Substitutions in a nanobody modelled against a DUF4829 domain-containing protein

The starting design is a 122-residue nanobody (VHH) that sits against the strands and neighbouring loops of a DUF4829 domain-containing protein from an unclassified Clostridium. All structures and effects described here come from computation, not from experiment.

Target sequence: MKKLISILISIFLLGNVIYYKHNINMCKDMNYAVNRFFTEGIFNKYKLYKIDSKNVYFSNGEISFLKISGISYNSPYREVTYRVLVKKDSKGIWKIERVYEDNAFEK

Starting nanobody sequence: QVQLVESGGGLVQPGGSLRLSCAASGFTYTPDLWGWYRQAPGKQRELVARFFLGIIPEYADSVKGRFTISGDNAKNTVYLQMNSLKPEDTAVYYCNAEYKRGGPYDDGEDYWGQGTQVTVSS

Predicted complex (target, then binder):
Amino acid sequence: MKKLISILISIFLLGNVIYYKHNINMCKDMNYAVNRFFTEGIFNKYKLYKIDSKNVYFSNGEISFLKISGISYNSPYREVTYRVLVKKDSKGIWKIERVYEDNAFEK
Amino acid sequence: QVQLVESGGGLVQPGGSLRLSCAASGFTYTPDLWGWYRQAPGKQRELVARFFLGIIPEYADSVKGRFTISGDNAKNTVYLQMNSLKPEDTAVYYCNAEYKRGGPYDDGEDYWGQGTQVTVSS
């Protein structure tokens, strides 16, 4: 009984590690990394129902700066625009480094 | 203490030029975002130009083609070259700097200068 439970726990942990590594490897595609960041997460204050537009302002293969628009998943559920800095790490994985809100009129 | 110091404002005739400077002191690294804003009497403050990461400029439609933002990272300074000035450009111009270090959910810190007056009149 204890040996079977230990084996099942080990399989579960291994499965979670494999799943985690797969999702990290998918972020070697910049578009995947950006889409994932803006559409997933329980406490994601930048969450969108989907990305309606994506415009690349600058890209050199290591750093990209993008303009992202979509309807916010958070109240008041309006079209919002973000400017996004993404960087590729030493393993080739793209990560969102900074998000800038379009609040120029409120400053 | 972070301080932003604007300079270069003044009185100029229509069609003239001015160059504003904004120097940041009290930090050891460059702001993530520089901004120039302006406020005319009785109006809301408006964005004039933004300079993301010292690389990517954005301009308000009213100043495109006339104003140019640039920077010197070594001096922690941003500039606004204002050409073909119009009376409508008369305002107090404010420098803004944002510092974000903790990833995408870091709200960062905003710093503002005290403003420099630009007056364009015949």

Numbering is sequential along each chain and follows no antibody scheme; residues belong to the nanobody unless labelled as the target's. CDR1 and CDR2 cover target strand residues F58, F65, R83, L85, R98 and Y100. CDR3 reaches target F37, in a helix, and the target loop at N44–Y46, while CDR3 and framework side chains surround target K107.

1. The first step is P104→V/G108→I, both in CDR3. P104 rests against target F37 and I96 and makes a backbone hydrogen bond to target Y46; G108 has no stable contact. The variant outperforms the start in silico and becomes the running best. V104 keeps both nonpolar contacts, and it and I108 lie against target R98. Salt bridges form from E98 to target R98 and from R50 to target D102, although the Y46 bond, K100's hydrogen bonds and the bridge from D107 to target K45 are lost. Better cover for the arginine's aliphatic stem may explain the gain, but neither substitution can be credited alone.

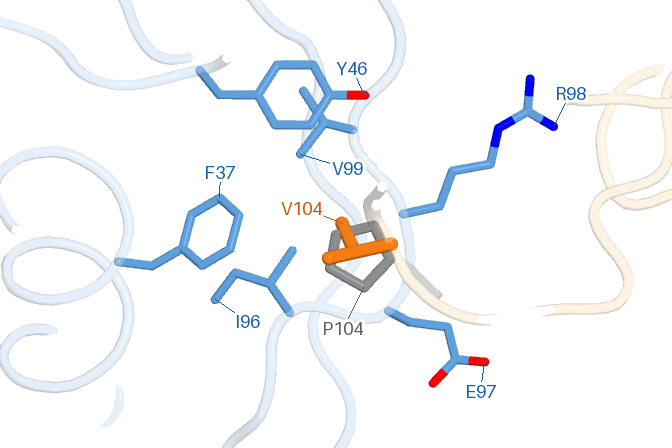
P104→V beside target F37, I96 and R98, with the old side chain gray, the new one orange and target residues blue. Each close-up shows one of several predicted models, with close polar atoms joined by dashes; the text counts only contacts that most of the models share.

2. E58→P replaces a CDR2 glutamate that lies along target R83 and forms a salt bridge with it. The substitution is expected to reduce affinity sharply. No reliable binding mode emerges. Proline removes the charge partner of the arginine and also constrains the backbone, and either effect could be responsible.

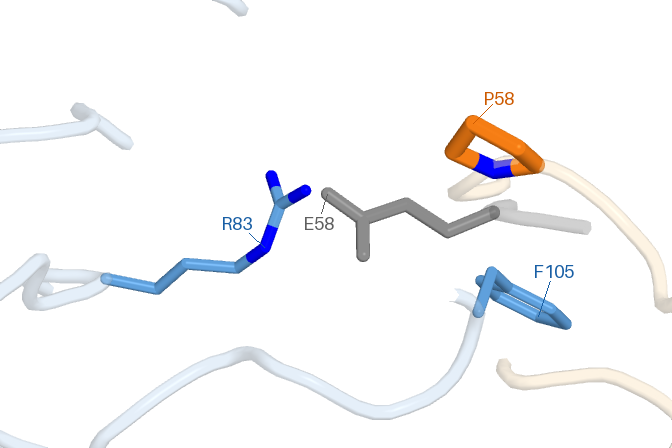
E58→P with target R83 and F105.

3. In L33→Y/I56→N, the original leucine touches target Y100 and the isoleucine touches target F58 and F65. This pair underperforms the running best by a wide margin in silico. The complex cannot be modelled with confidence. Tyrosine may be too bulky at 33, or asparagine too polar for two phenyl rings.

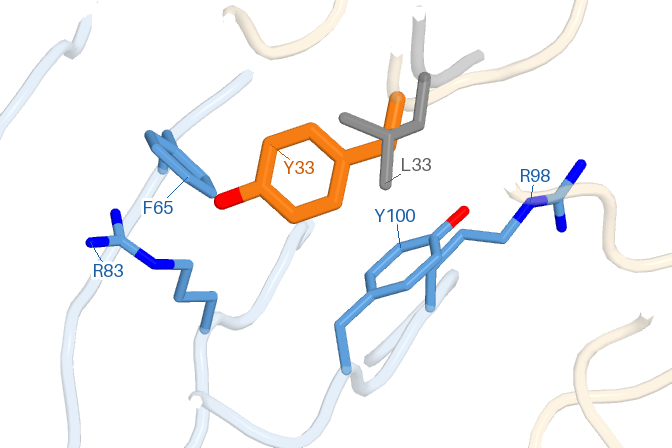
L33→Y with target F65, R83, R98 and Y100.

4. E98→D/D110→G alters two CDR3 acids: both pair with target K107, and E98 also pairs with target R98. Affinity is expected to fall. D98 keeps both salt bridges, but G110 makes no contact and V104 loses its packing, while D106 gains a bridge to target K45. Removing one of the lysine's partners is a plausible cause, though the shorter acid at 98 may also disturb the loop.

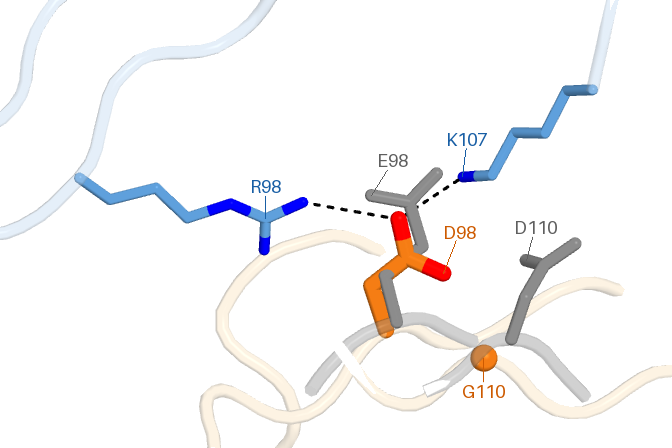
E98→D/D110→G with target R98 and K107.

5. Next comes D32→G/I56→T. D32, in CDR1, forms a salt bridge with target R98 and a hydrogen bond with target Y100; I56 covers target F58 and F65. In silico the variant greatly underperforms the running best. Its placement is uncertain. Glycine cannot supply the charge and threonine offers less nonpolar surface, so both losses may contribute.

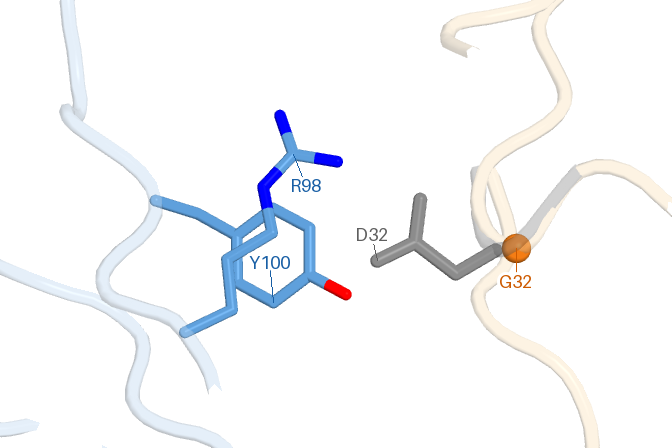
D32→G, laid onto the earlier design's pose, with target R98 and Y100.

6. F52→D/E58→Y changes two CDR2 neighbours of target R83: F52, which also contacts target F65 and Y100, and E58, its salt-bridge partner. A large reduction in affinity is expected. The model finds no convincing arrangement. An acid at 52 would face two aromatic rings, and apparently cannot make up for the loss of both the phenyl ring and the original ion pair.

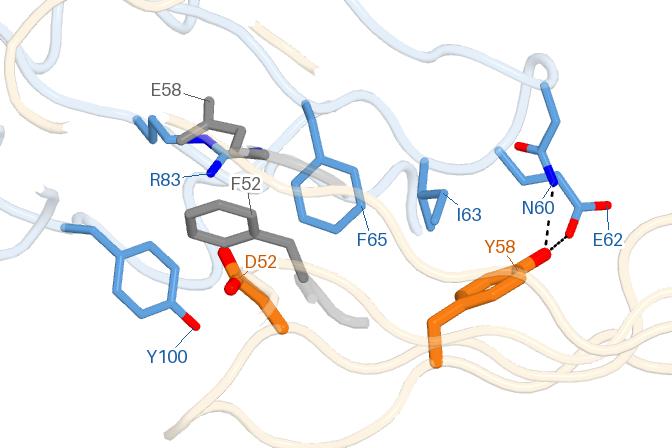
F52→D/E58→Y with target I63, F65, R83 and Y100.

7. With N96→R/Y105→I, CDR3 gives up an asparagine hydrogen-bonded to target K107 and a tyrosine that touches target F37 and N44–Y46. The variant performs about as well as the running best in silico and is not kept. The pose shifts: R96 has no lasting contact, I105 retains only target F37, and E98 loses its bridge to target K107. L47, R50 and E58 now meet target F105, which may offset the losses.

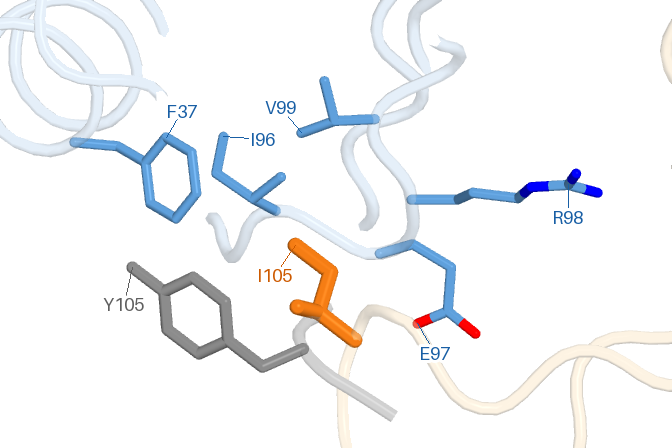
Y105→I, with the old binder laid onto the new pose, near target F37, I96 and R98.

8. K100→Y/I108→P replaces two CDR3 residues that lean on target R98. Expected affinity hardly moves, and the running best stands. The new tyrosine contacts target R98 and Y100, whereas P108 leaves the interface. E98 loses its bridge to target R98 and D107 regains one to target K45, so gains and losses may cancel.

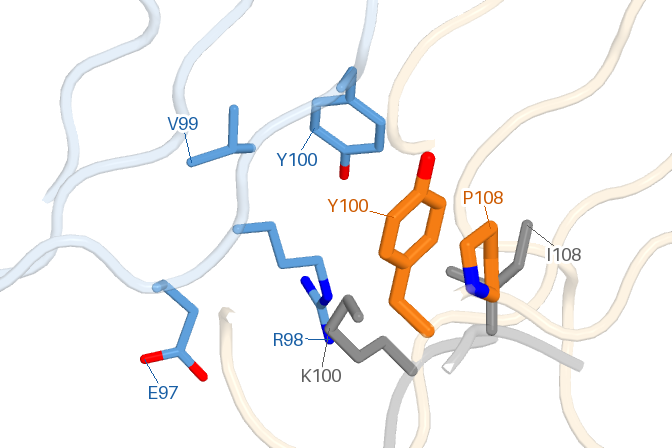
K100→Y/I108→P with target E97, R98, V99 and Y100.

9. R50→Y/E98→A removes two charges. R50 pairs with target D102 but lies near the like-charged target R83; E98 bridges target R98 and K107. The design underperforms severely in silico. No dependable structure of the complex results. Any relief of repulsion at 50 is probably outweighed by the lost salt bridges.

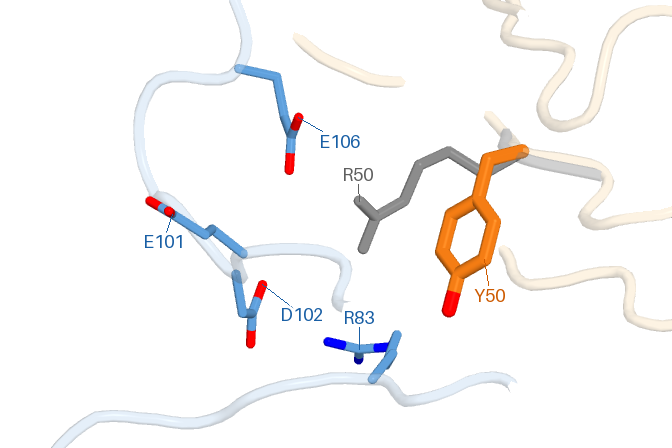
R50→Y, laid onto the earlier design's pose, with target R83, E101, D102 and E106.

10. F52→Y/I56→A acts on two residues that share target F65, with F52 also touching target R83 and Y100, and I56 target F58. Together the substitutions are expected to reduce affinity greatly. The nanobody is not placed with any certainty. Alanine would leave the target's rings poorly covered, and the added hydroxyl at 52 may lack room or a partner.

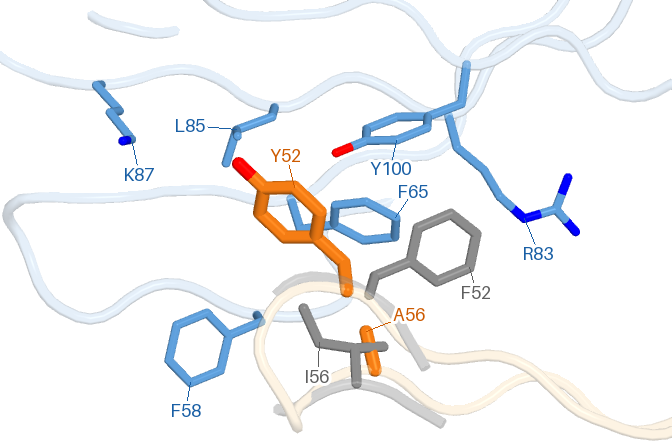
F52→Y/I56→A, laid onto the earlier design's pose, with target F58, F65, R83 and Y100.

11. D106→S changes a CDR3 residue with no persistent target contact. The result is level with the running best in silico, and the substitution is not adopted at this step. Serine makes no contact either, and V104 slips from target I96. The charge at 106 appears dispensable.

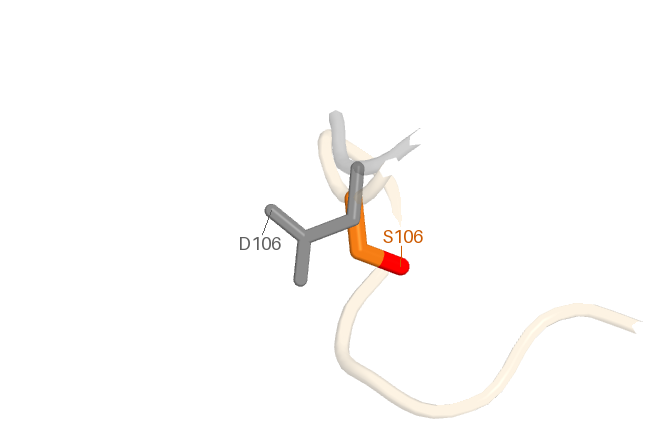
D106→S, with no target residue close enough to be drawn.

12. F52→L/E98→Y exchanges the ring among target F65, R83 and Y100, and the acid between target R98 and K107. Affinity is expected to drop steeply. The predicted docking is unreliable. Leucine is nonpolar but lacks a flat aromatic face, and tyrosine cannot form the salt bridges; the step does not separate these effects.

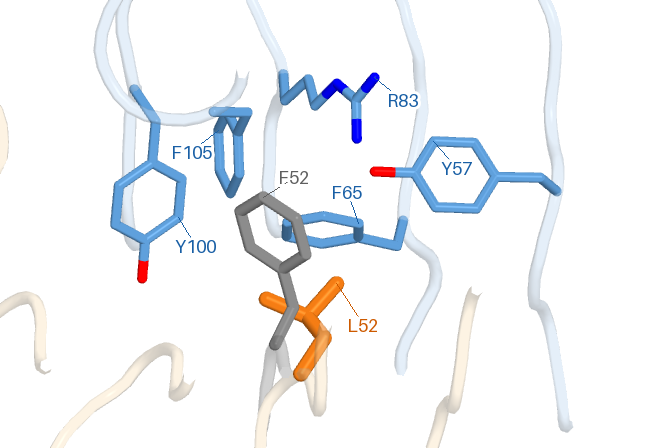
F52→L with target Y57, F65, R83 and Y100.

13. L53→G removes a CDR2 side chain that rests on target L85. This design outperforms the running best in silico and takes its place. G53 only grazes target L85 and Y100, while D32 now hydrogen-bonds to target Y100 through the backbone and Y105 gains a backbone bond to target K45. The contacts do not clearly explain the gain; glycine may let the loop settle closer or turn with less strain.

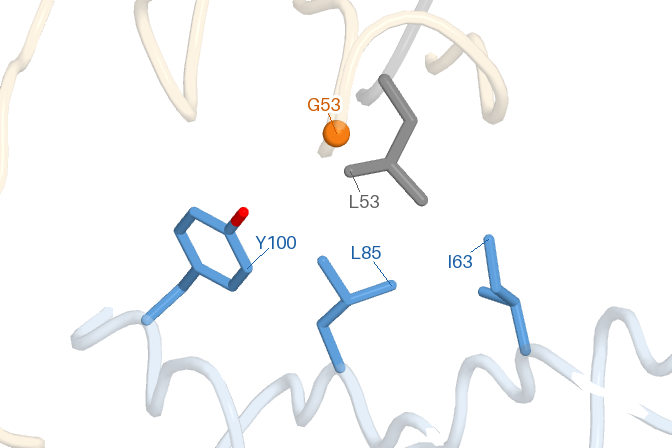
L53→G with target I63, L85 and Y100.

14. I56→F/D106→S combines a change at the isoleucine on target F58 and F65 with one at an aspartate that has no regular partner. The pair is expected to enhance affinity and is carried forward as the running best. F56 lies against target Y57 and F65, I55 reaches target L85, and E58 adds a salt bridge to target K67, although D32 nears the acidic target E97. S106 still makes no contact and was neutral alone in step 11, so F56 is the likelier cause. A large ring plausibly suits this aromatic patch, where the smaller or more polar N, T and A each appeared in strongly disfavoured pairs.

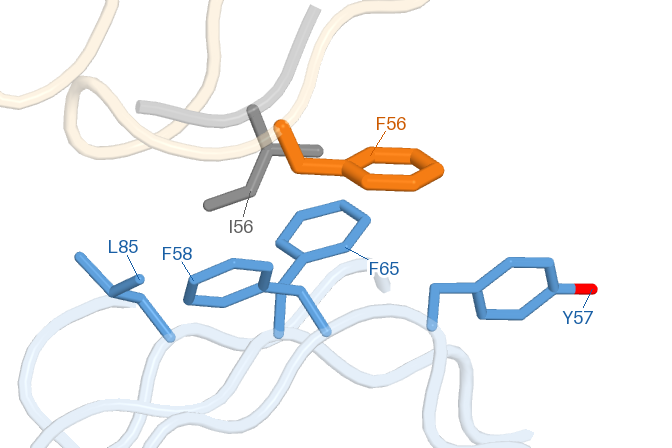
I56→F with target Y57, F58, F65 and L85.

15. P57→A/Y99→F involves a CDR2 and a CDR3 residue, neither in steady contact with the target. No appreciable change in affinity is expected, so the running best is retained. Both new side chains also stay clear. V104 regains target R98 and G53 loses a backbone hydrogen bond to target Y100, apparently an even trade.

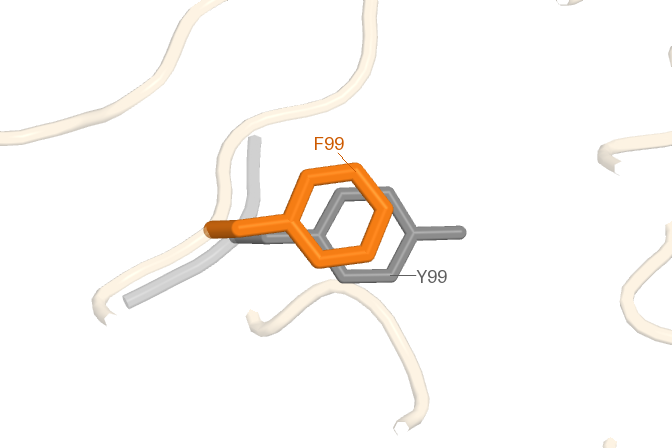
Y99→F, with no target residue near enough to be drawn.

16. L33→Y/F52→Y modifies two residues on target Y100, of which F52 also meets target F65 and R83. In silico, the pair underperforms the running best heavily. A trustworthy pose is not obtained. Two enlarged side chains may crowd the same target ring. Each also occurred in an earlier disfavoured pair, but neither is tested alone.

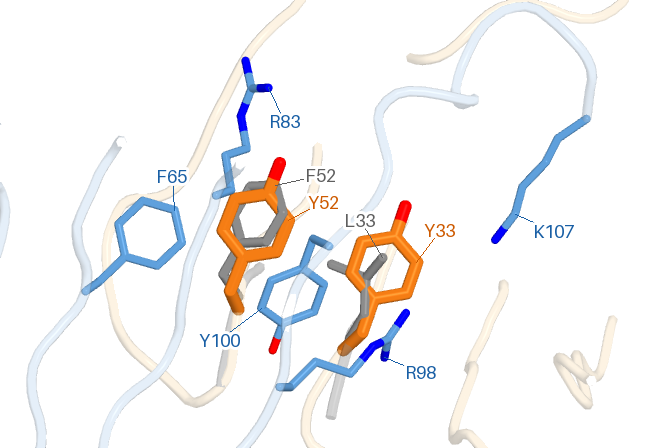
L33→Y/F52→Y, laid onto the earlier design's pose, with target F65, R83, R98 and Y100.

17. Y29→G/E109→Y alters CDR1 and CDR3 positions that do not engage the target. The variant roughly matches the running best in silico and is set aside. Neither new residue makes contact, which probably explains the tolerance. Elsewhere, K100 bonds to the backbone of target E97, D32 no longer crowds that acid, and V104 returns to target I96.

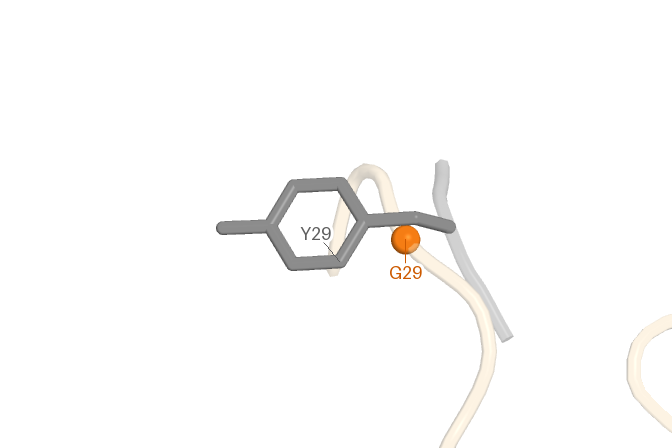
Y29→G, with no target residue within drawing distance.

18. D107→E lengthens a CDR3 acid that has no stable partner in the running best. Expected affinity is essentially unchanged, and the substitution is not kept. Glutamate finds no partner either, suggesting that the extra reach is of no use here.

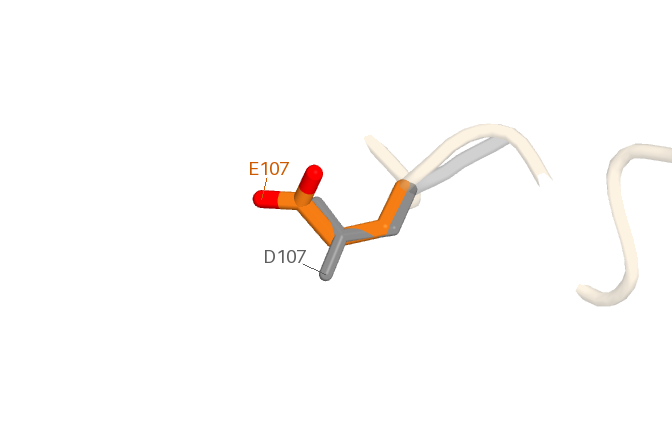
D107→E, with no target residue close enough to be shown.

The overall best is the design from step 14, carrying L53→G/I56→F/P104→V/D106→S/G108→I. It far outperforms the start in silico, and its interface is predicted with confidence.

Final nanobody sequence: QVQLVESGGGLVQPGGSLRLSCAASGFTYTPDLWGWYRQAPGKQRELVARFFGGIFPEYADSVKGRFTISGDNAKNTVYLQMNSLKPEDTAVYYCNAEYKRGGVYSDIEDYWGQGTQVTVSS

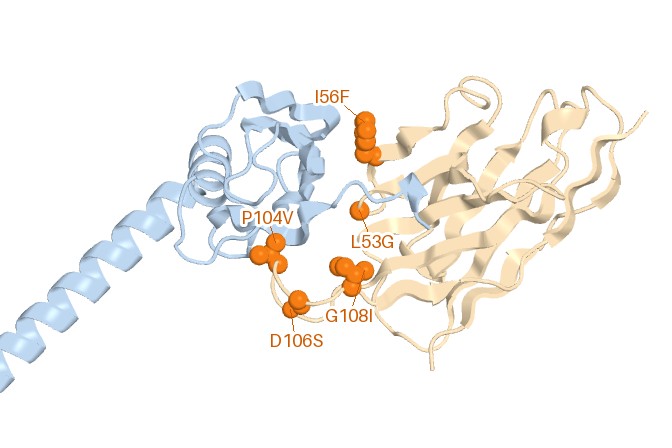
The final complex, with the target pale blue, the nanobody pale orange and side chains that differ from the start as orange spheres.

The predictions favour a binder that covers the target's aromatic strand surface with well-fitted nonpolar side chains: leucine at 33 and phenylalanine at 52 on target Y100, isoleucine at 55 on target F58, I63 and L85, and phenylalanine at 56 on target Y57 and F65. Glycine is preferred to leucine at 53. In CDR3, V104 and Y105 cover target F37 and I108 lies on target R98, though this region accepts some exchange.

They also favour acids facing the target's basic residues: E58 for target K67 and R83, E98 for target R98 and K107, and D110 for target K107, which Y37 and W112 flank. D32 is best retained near target Y100, while positions 29, 57, 99, 106, 107 and 109 tolerate the changes tried. The predictions argue against removing those acids, placing small or polar residues at 56, replacing F52, or enlarging L33 to tyrosine. Of these warnings, only that against E58→P rests on a single substitution; the rest are inferred from pairs.